Dressing a Greasy, Acidic Helix: A Binder Design Walkthrough

Some protein surfaces ask for two kinds of chemistry at once. The site here is built around a helix near the start of the target, with oily side chains along one face and a crowd of negative charges beside them. A loop carrying more acids and two methionines closes one side. A binder must bury the oily part without stranding the charges.

The target is a UBC-like protein from the fungus Glarea lozoyensis, a relative of the enzymes that carry ubiquitin. The binder is a 71-residue minibinder.

Target sequence: MPAVIPRPFKLLEELEEGEKGSGDTYTSLGLADGDDMQMVNWNGTILGPPHSVHENRIYSLRIIAPLPNPNKKTAQYPKGTPGYPVERPEVYFVNQINLPCVNPETGFVNQEQLAGVENWSQNLSMSRILIALRNSMGLPANKKRPQPAEGSTYKQ

Starting binder sequence: QEISERSRRRFKFIIRILSNFLKEALKNGGDKEDIKFALKFIEKIEKDNDYPDDKKKQFEAFLKILKEKLQ

Backbone model:
């Protein structure tokens, strides 16, 4: 069995890459609480791609790297959920967007509908999801979809 | 080299995470695969010029203990 990447080192790697701007200037990733040693809550941003209805809009996202939860038992994890990075992160748009993989009432991202990250593995990352979302905004099927008012947000 | 305030805060955060990992490894025996990931991460930070060499001296104690646990 391949070794599981320990949660703290996976998240530290992603924090370092987000802070260093590892070659992608159109997305950003960082901790929401810089003092949270559990590194659960993250903020992401995406600049809408050119030549789309999203152009020049800045989308804020909330990303949750789940903790292991032995009390949350599912069919896939009958002994409790293992947490990030074995589990995928939970990803929510803060700003409203009309994109097929995004729940129009909550902003929740259905990553199974998002090319590049549909099959989660611990070697993917939160930044890869942000990049995949930006790529999705620019797809021919998506780049002309009518959008909510710029700056509008989902209700908390 | 001058350390930005962001790099200083990030280095302190890294040290806190490593200290917590080491405390758990000393108490519970530590999984050897987890220790290997810790060593790889420290090596990456040692090579990062955003962090000054005098701050990186703090890794000497971590490396000694982690390598002993890997034995």
């Amino acid at each position: 069995m391949p070794a599981v990447i320990p949660r703290p080192f996976k998240l530290l790697e992603e924090l370092e890459e987000g802070e260093k701007g590892s070659g992608d200037t159109y997305t950003s990733l960082g901790l929401a609480d810089g003092d949270d040693m559990q590194m659960v809550n993250w903020n992401g941003t995406i600049l809408g791609p050119p030549h789309s209805v999203h152009e020049n809009r800045i989308y804020s996202l909330r990303i949750i790297a789940p903790l292991p939860n032995p009390n949350k038992k599912t069919a896939q994890y009958p002994k409790g959920t293992p947490g990030y990075p074995v589990e995928r992160p939970e990803v929510y748009f803060v700003n409203q967007i009309n994109l097929p993989c995004v729940n129009p009432e909550t902003g929740f991202v259905n990553q199974e509908q998002l090319a590049g990250v549909e099959n989660w593995s611990q070697n993917l990352s939160m930044s890869r999801i942000l990049i995949a979302l930006r790529n999705s905004m620019g797809l021919p099927a998506n780049k002309k979809r009518p959008q909510p008012a710029e700056g509008s947000t989902y209700k908390q | 080299q001058e350390i930005s305030e962001r790099s200083r805060r990030r280095f302190k955060f890294i040290i806190r995470i490593l200290s917590n990992f080491l405390k758990e490894a000393l108490k519970n025996g530590g999984d050897k695969e987890d220790i290997k990931f810790a060593l790889k991460f420290i090596e990456k930070i040692e090579k990062d010029n955003d962090y000054p060499d005098d701050k990186k001296k703090q890794f000497e104690a971590f490396l000694k203990i982690l390598k002993e646990k890997l034995q």

On the target, F9, L12 and L15 form the oily stripe, E13, E16 and E19 supply negative charge, and K20 is a lone positive neighbor. The loop brings D35, D36, M37 and M39. The starting binder lays helix 1 and helix 2 across this site, with F13 in the greasy center and R6, R10, R16 and K44 facing acids.

Every structure and outcome below is computed: a structure prediction model's interface score, not a lab assay, decides each label. Whether any of these designs really binds is unknown. Each step changes the best design so far, and only changes that improve the prediction are carried forward.

Step 1. The changes are G30A + F37Y, in the loop before helix 2 and on helix 2 itself. Set against the starting design, the variant's predicted binding is superior, so both changes are kept. Residue 30 has no steady target contact before or after. At 37, the ring rests on the target's I5 and P6 either way. Tyrosine keeps the aromatic surface and adds a polar group, which may suit this edge, but the pair was tested together and the credit can't be divided.

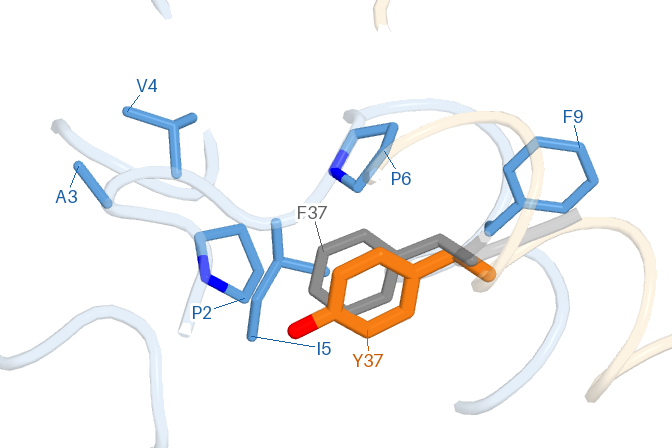
Close-up of F37Y beside the target's I5, P6 and F9, with the old side chain in gray, the new one in orange and target residues in blue. Only one of the repeated predictions is pictured each time, with dashes for its possible hydrogen bonds; only those that persist from model to model count as bonds in the text.

Step 2. Next comes I17L + D34Y, one change on each helix. This binder is predicted to bind far more weakly than the best design so far, and neither change is kept. Before, I17 sits against the target's L12 and M37, while D34 touches P6. Afterward the model no longer places the binder with confidence, so the new contacts can't be read. Leucine is as oily as isoleucine but shaped differently, and the contacts don't show which change does the harm.

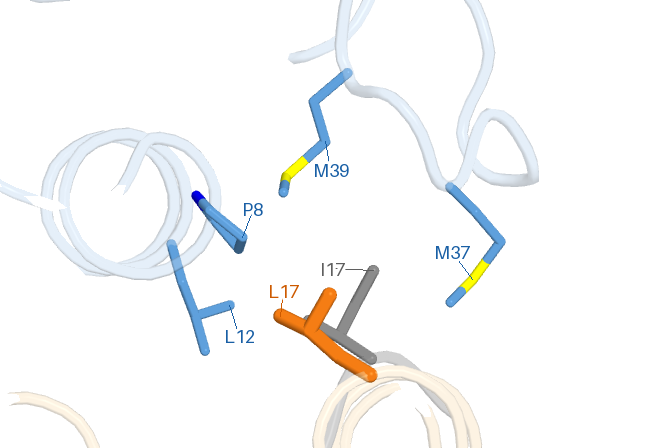
Close-up of I17L near the target's P8, L12, M37 and M39.

Step 3. Now F13H + L18E, both on helix 1. They seem to hurt binding badly, by the model's estimate, and are dropped. F13 fills the center of the site, touching the target's L12, L15, L31, M37 and M39, and L18 covers F9. With the changes, no trustworthy placement remains. A likely reason is that both swaps put polar or charged groups where the target offers mostly oily surface.

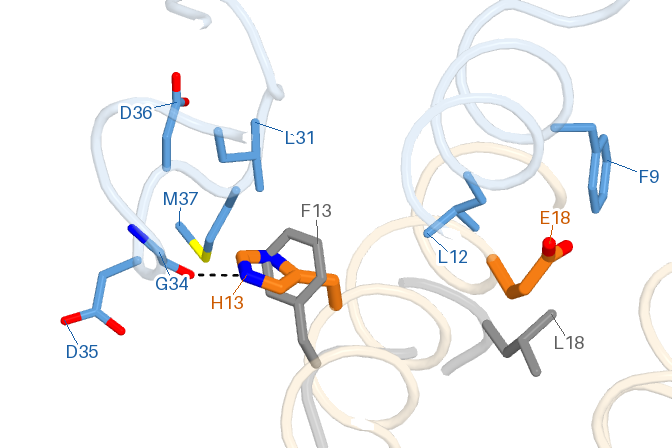
Close-up of F13H and L18E around the target's F9, L12, L31 and M37.

Step 4. The changes are I14L on helix 1 and F41M on helix 2. Against the best design so far, predicted binding is far inferior, and the design stays as it was. I14 only grazes the target's L12 and E16, whereas F41 lies across F9, L12, E13 and E16. The variant gets no reliable pose. Methionine is oily but lacks an aromatic ring, which may matter at 41, though the pairing leaves that unproven.

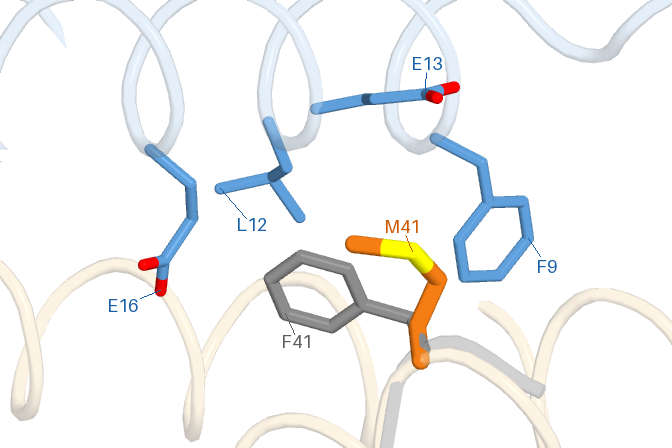
Close-up of F41M facing the target's F9, L12, E13 and E16.

Step 5. K44R is tested alone, on helix 2. This binder is predicted to bind more strongly than the best design so far, and the change is kept. The lysine pairs with the target's E13; the arginine pairs with E16 instead, while coming near the positive K20. R10 and I14 gain contacts with E16 and L12, though F41, I45 and Y51 each give up some packing against E16. Arginine preserves the positive charge that this acidic patch plausibly rewards.

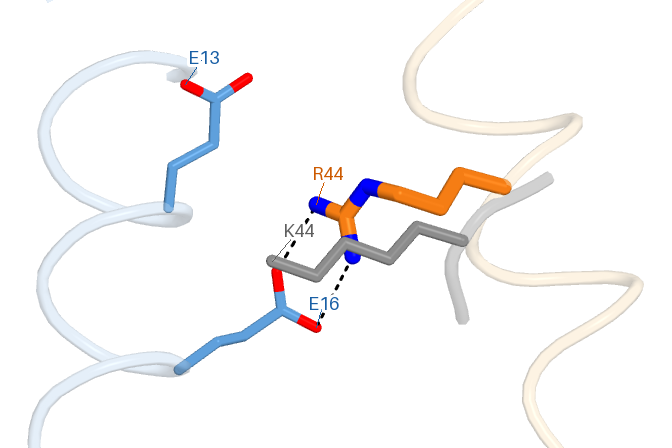
Close-up of K44R near the target's E13 and E16.

Step 6. I15T, on helix 1, is also tested alone. It seems to hurt binding severely in the model, and I15 stays. This residue has no steady contact with the target, yet the variant loses its confident placement. The target contacts don't explain that. Threonine is more polar than isoleucine, so the change may instead disturb the binder's own packing.

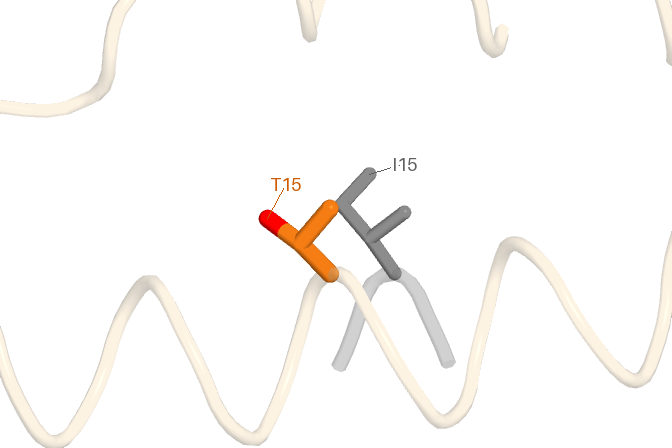
Close-up of I15T, with no target residue close enough to be drawn.

Step 7. F13Y + R44Y puts a tyrosine on each helix. Predicted binding is far inferior to that of the best design so far, and both are rejected. F13 is again the residue buried among L12, L15, L31, M37 and M39 of the target, and R44 holds its salt bridge to E16. The new pose can't be trusted. One swap adds a polar group in an oily pocket and the other removes a positive charge beside acids; either could contribute.

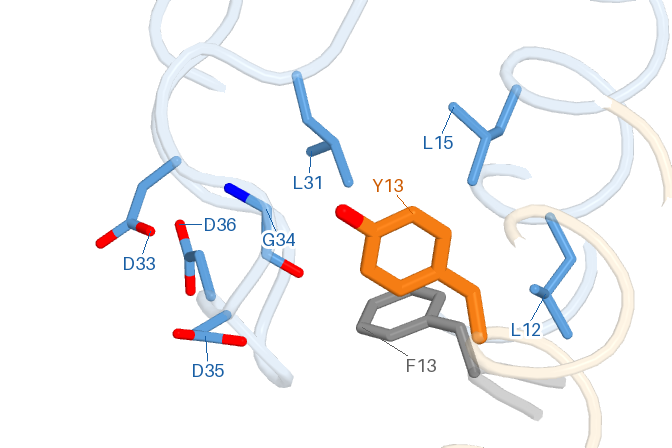
Close-up of F13Y among the target's L12, L15, L31, D35 and D36.

Step 8. D34E + F41Y, both on helix 2, are conservative swaps. The binder is nonetheless predicted to bind more weakly than the best design so far, by a plain rather than a large margin, and they are not kept. E34 still touches the target's P6, and Y41 still covers F9, L12 and E13. The losses lie elsewhere: R6 no longer rests on E19, I14 leaves L12, and Y51 loses its hydrogen bond to E16. Why these swaps would cause that isn't clear from the contacts.

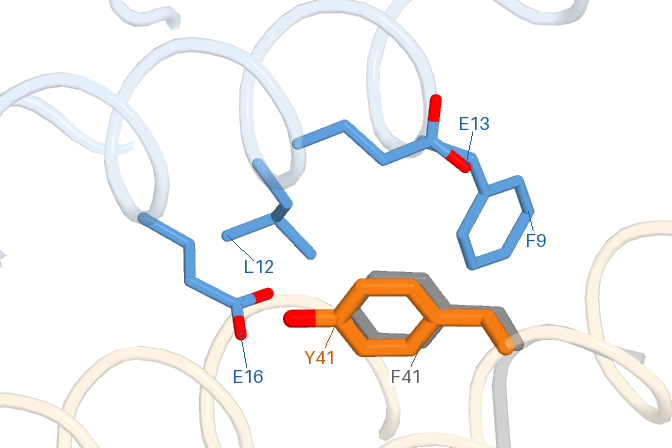
Close-up of F41Y near the target's F9, L12, E13 and E16.

Step 9. R10E on helix 1 is paired with E33R on helix 2, reversing the charge at both. The pair seems to hurt predicted binding badly and is dropped. R10 has been lying along the target's L15, E16, E19 and K20, with a salt bridge to E19; E33 only touches A3. No confident pose survives. A negative side chain at 10 would face negative E16 and E19, so repulsion is a reasonable suspect.

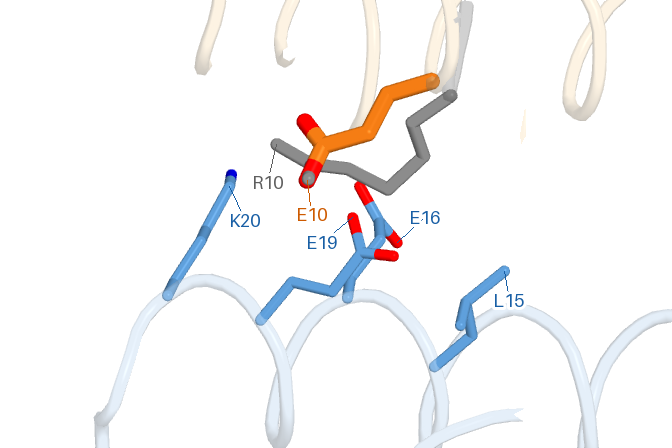
Close-up of R10E, laid onto the earlier design's pose, by the target's L15, E16, E19 and K20.

Step 10. F13Y returns, this time with F41D on helix 2. The model expects far weaker binding than for the best design so far, and neither change is carried forward. Both phenylalanines contact the target's L12, with F13 reaching on to the methionines and F41 to F9 and E13. The binder again loses its reliable placement. Aspartate is a poor match for an oily patch with acidic E13 alongside, though F13Y could share the blame.

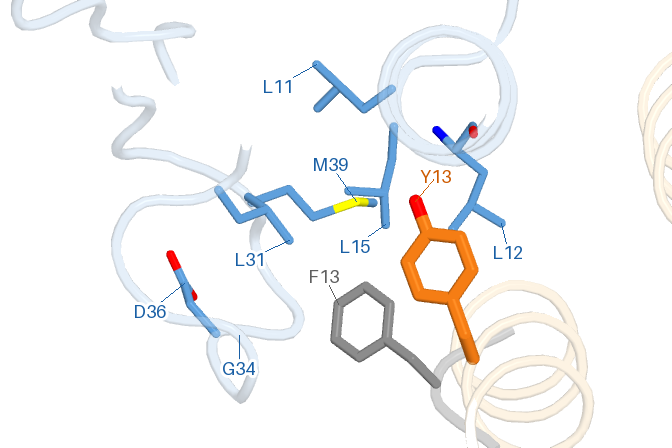
Close-up of F13Y, laid onto the earlier design's pose, near the target's L12, L15, L31 and M39.

Step 11. I14W on helix 1 is joined by D48Q in the loop after helix 2. Against the best design so far, predicted binding is far inferior, and both residues revert. I14 makes a small contact with the target's L12. D48 pairs with K20, despite sitting near the like-charged E16. The new pose is unreliable. Tryptophan is much larger than isoleucine and glutamine can't form the salt bridge, so either change might be responsible.

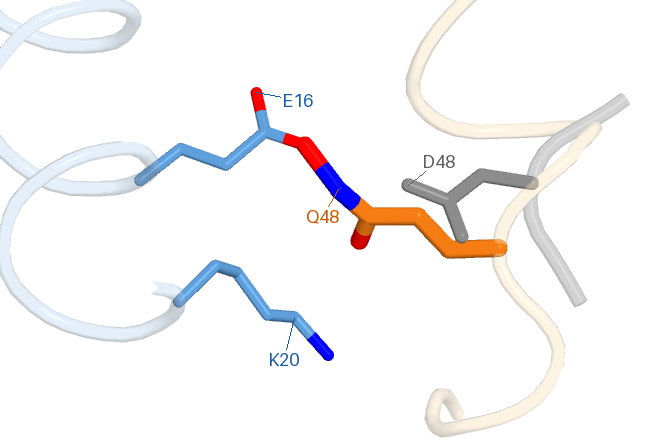
Close-up of D48Q beside the target's E16 and K20.

Step 12. E33D + D34W alters two neighbors at the start of helix 2. This binder is predicted to bind far more weakly than the best design so far, and the changes are discarded. D33 now merely grazes the target's A3, while W34 still rests on P6. Farther away, R6 loses its packing against E19 and I14 its touch on L12. Added aromatic bulk at 34 brings no new contact here, and the local picture doesn't account for so large a drop.

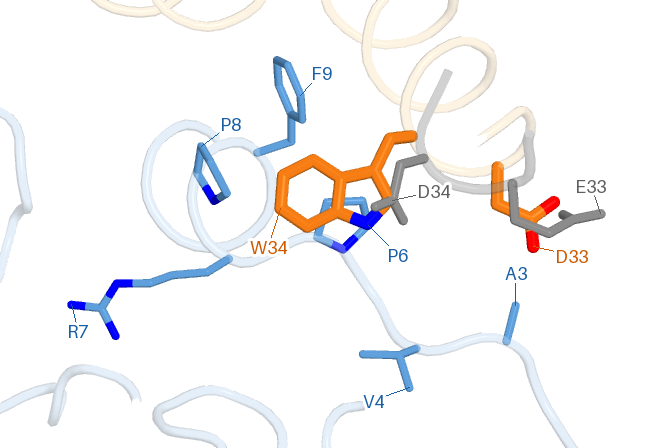
Close-up of E33D and D34W near the target's A3, P6, P8 and F9.

Step 13. Y37R + R44A, both on helix 2, come next. They seem to hurt binding greatly, according to the prediction, and are not kept. Y37 had covered the target's I5 and P6; R37 holds no steady contact. R44 had paired with E16; A44 touches N56 instead, because the whole binder settles in a different pose. Losing an aromatic ring and a positive charge together may leave too little to hold the original position.

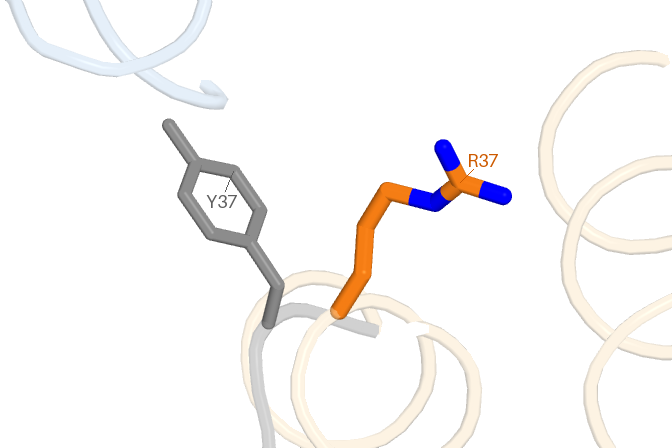
Close-up of Y37R, with the old binder laid onto the new pose and no target residue close enough to be drawn.

Step 14. A38G is a single change on helix 2. Set against the best design so far, its predicted binding is inferior, a plain drop rather than a collapse, and the alanine stays. A38 presses its small side chain against the target's F9; glycine hardly reaches it. Glycine has no side chain to offer and also tends to loosen helices, so a modest loss fits.

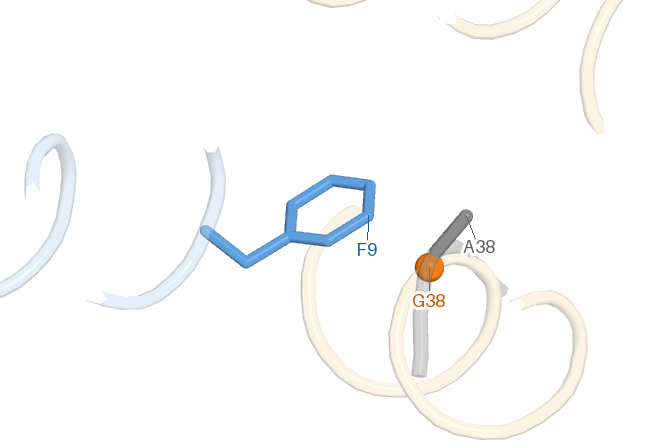
Close-up of A38G at the target's F9.

Step 15. L18N on helix 1 is combined with F41L on helix 2. The result is predicted to bind far more weakly than the best design so far, and both changes are refused. The two original residues share the target's F9, and F41 also covers L12 and E13. Confidence in the pose disappears. Asparagine is polar where F9 offers an aromatic surface, and leucine gives up a ring, so the oily grip probably suffers.

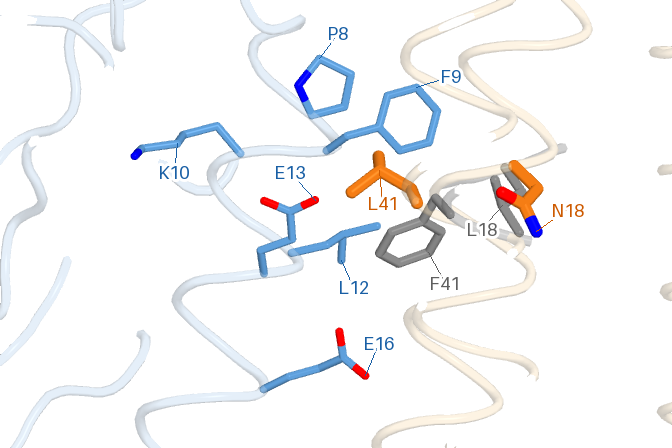
Close-up of L18N and F41L, laid onto the earlier design's pose, near the target's F9, L12 and E13.

Step 16. R6M on helix 1 is tested with Y51N in the loop after helix 2. They seem to hurt predicted binding badly and go no further. R6 loses both its packing and its salt bridge with the target's E19, and residue 51 loses its hydrogen bond to E16. R44 gains a salt bridge with E13, but R10 lets go of L15 and E16, and I14 of L12. Methionine can't replace arginine's charge, a likely part of the loss.

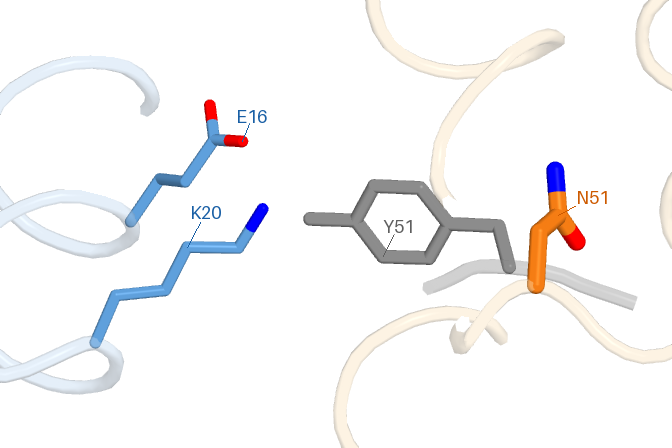
Close-up of Y51N near the target's E16 and K20.

Step 17. Y51E tests that loop position alone. Predicted binding is far inferior to that of the best design so far, and Y51 remains. Its hydrogen bond to the target's E16 disappears, and E51 makes no steady contact. R6 and R10 also lose packing against E19 and E16. Putting a negative charge near the negative E16 is probably unfavorable.

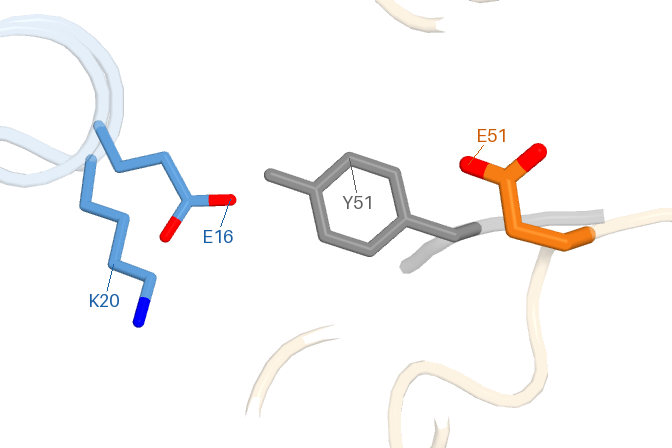
Close-up of Y51E near the target's E16 and K20.

Step 18. I17V on helix 1 is joined by E33S on helix 2. This binder is predicted to bind more strongly than the best design so far, and both changes are kept. V17 still touches the target's L12, M37 and M39, so the slightly smaller oily side chain gives up none of those partners. S33 lets go of A3. Meanwhile, R16 gains a hydrogen bond to the backbone of D35. Nothing here separates the contributions of the two changes.

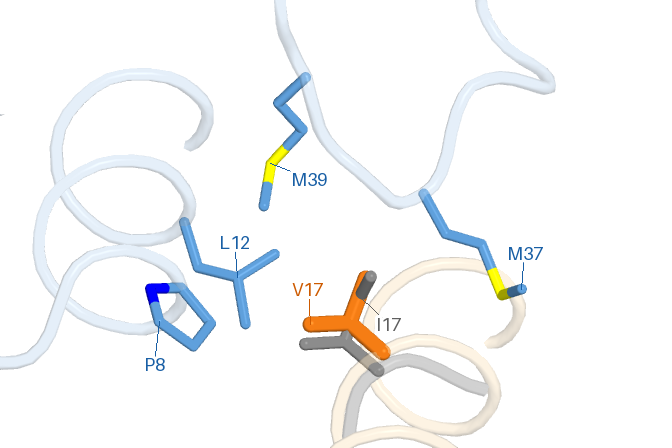
Close-up of I17V near the target's P8, L12, M37 and M39.

Step 19. The changes are D34S + E43Q, both on helix 2. They seem to hurt binding strongly in the model, and neither is kept. S34 barely brushes the target's P6 and F9, where D34 had a firmer hold on P6. Residue 43 touches nothing on the target in either version, and R6 loses packing against E19. The shorter serine may explain the thinner local contact, but not clearly the size of the drop.

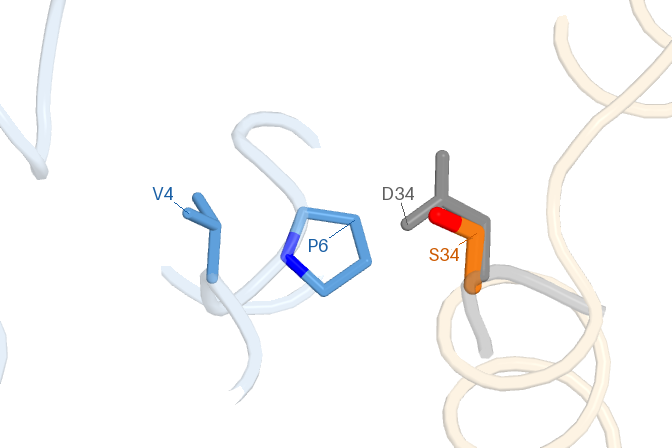
Close-up of D34S near the target's V4 and P6.

The overall best is therefore the design from step 18, carrying G30A, F37Y, K44R, I17V and E33S. Its predicted binding is far better than the starting design's, and the model places it with confidence. In this final model, Y37 also reaches the target's F9 and E13, with a hydrogen bond to E13.

Final binder sequence: QEISERSRRRFKFIIRVLSNFLKEALKNGADKSDIKYALKFIERIEKDNDYPDDKKKQFEAFLKILKEKLQ

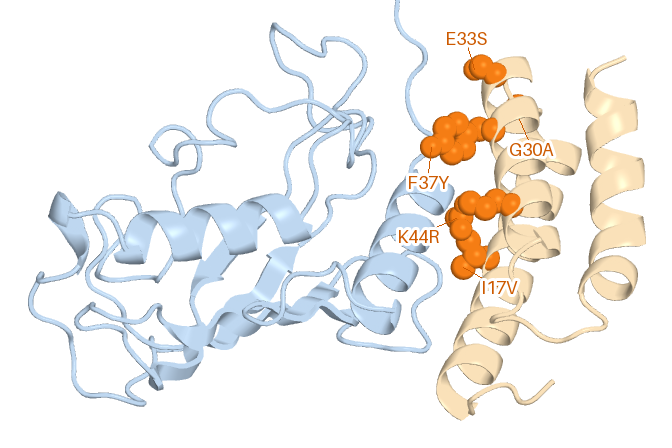
The whole final complex, with the target in pale blue, the binder in pale orange and the side chains that differ from the start as orange spheres.

What does this target want from a binder? The predictions favor an oily core on helix 1. F13 fills the center of the site, and every version with histidine or tyrosine there fares far worse, though always alongside another change. L18 belongs over the target's F9, where the polar replacements come out badly. At 17, valine appears in a winning pair and leucine in a losing one, so a compact, branched oily side chain looks like the safer choice.

Helix 2 needs its own contact surface. Phenylalanine at 41 outlasts methionine, tyrosine, aspartate and leucine, all tried in pairs. Tyrosine suits 37 in the predictions, and alanine at 38 beats glycine in a direct test. D34 is best left alone: four replacements all accompany losses, for reasons the contacts leave unclear.

Around that core, the acids call for positive charge. Arginine at 44 has the cleanest support, having beaten lysine on its own. R6 and R10 face E19, and R16 faces D35; removing charge at 6 or reversing it at 10 goes with large predicted losses, again in pairs. In the loop, Y51 is favored near E16, while D48 offers K20 a negative partner.

The things to avoid are polar groups in the oily center, negative charge facing the glutamates, and the assumption that a residue without target contacts is free to change. I15 touches nothing on the target, yet its replacement by threonine alone undoes the predicted complex.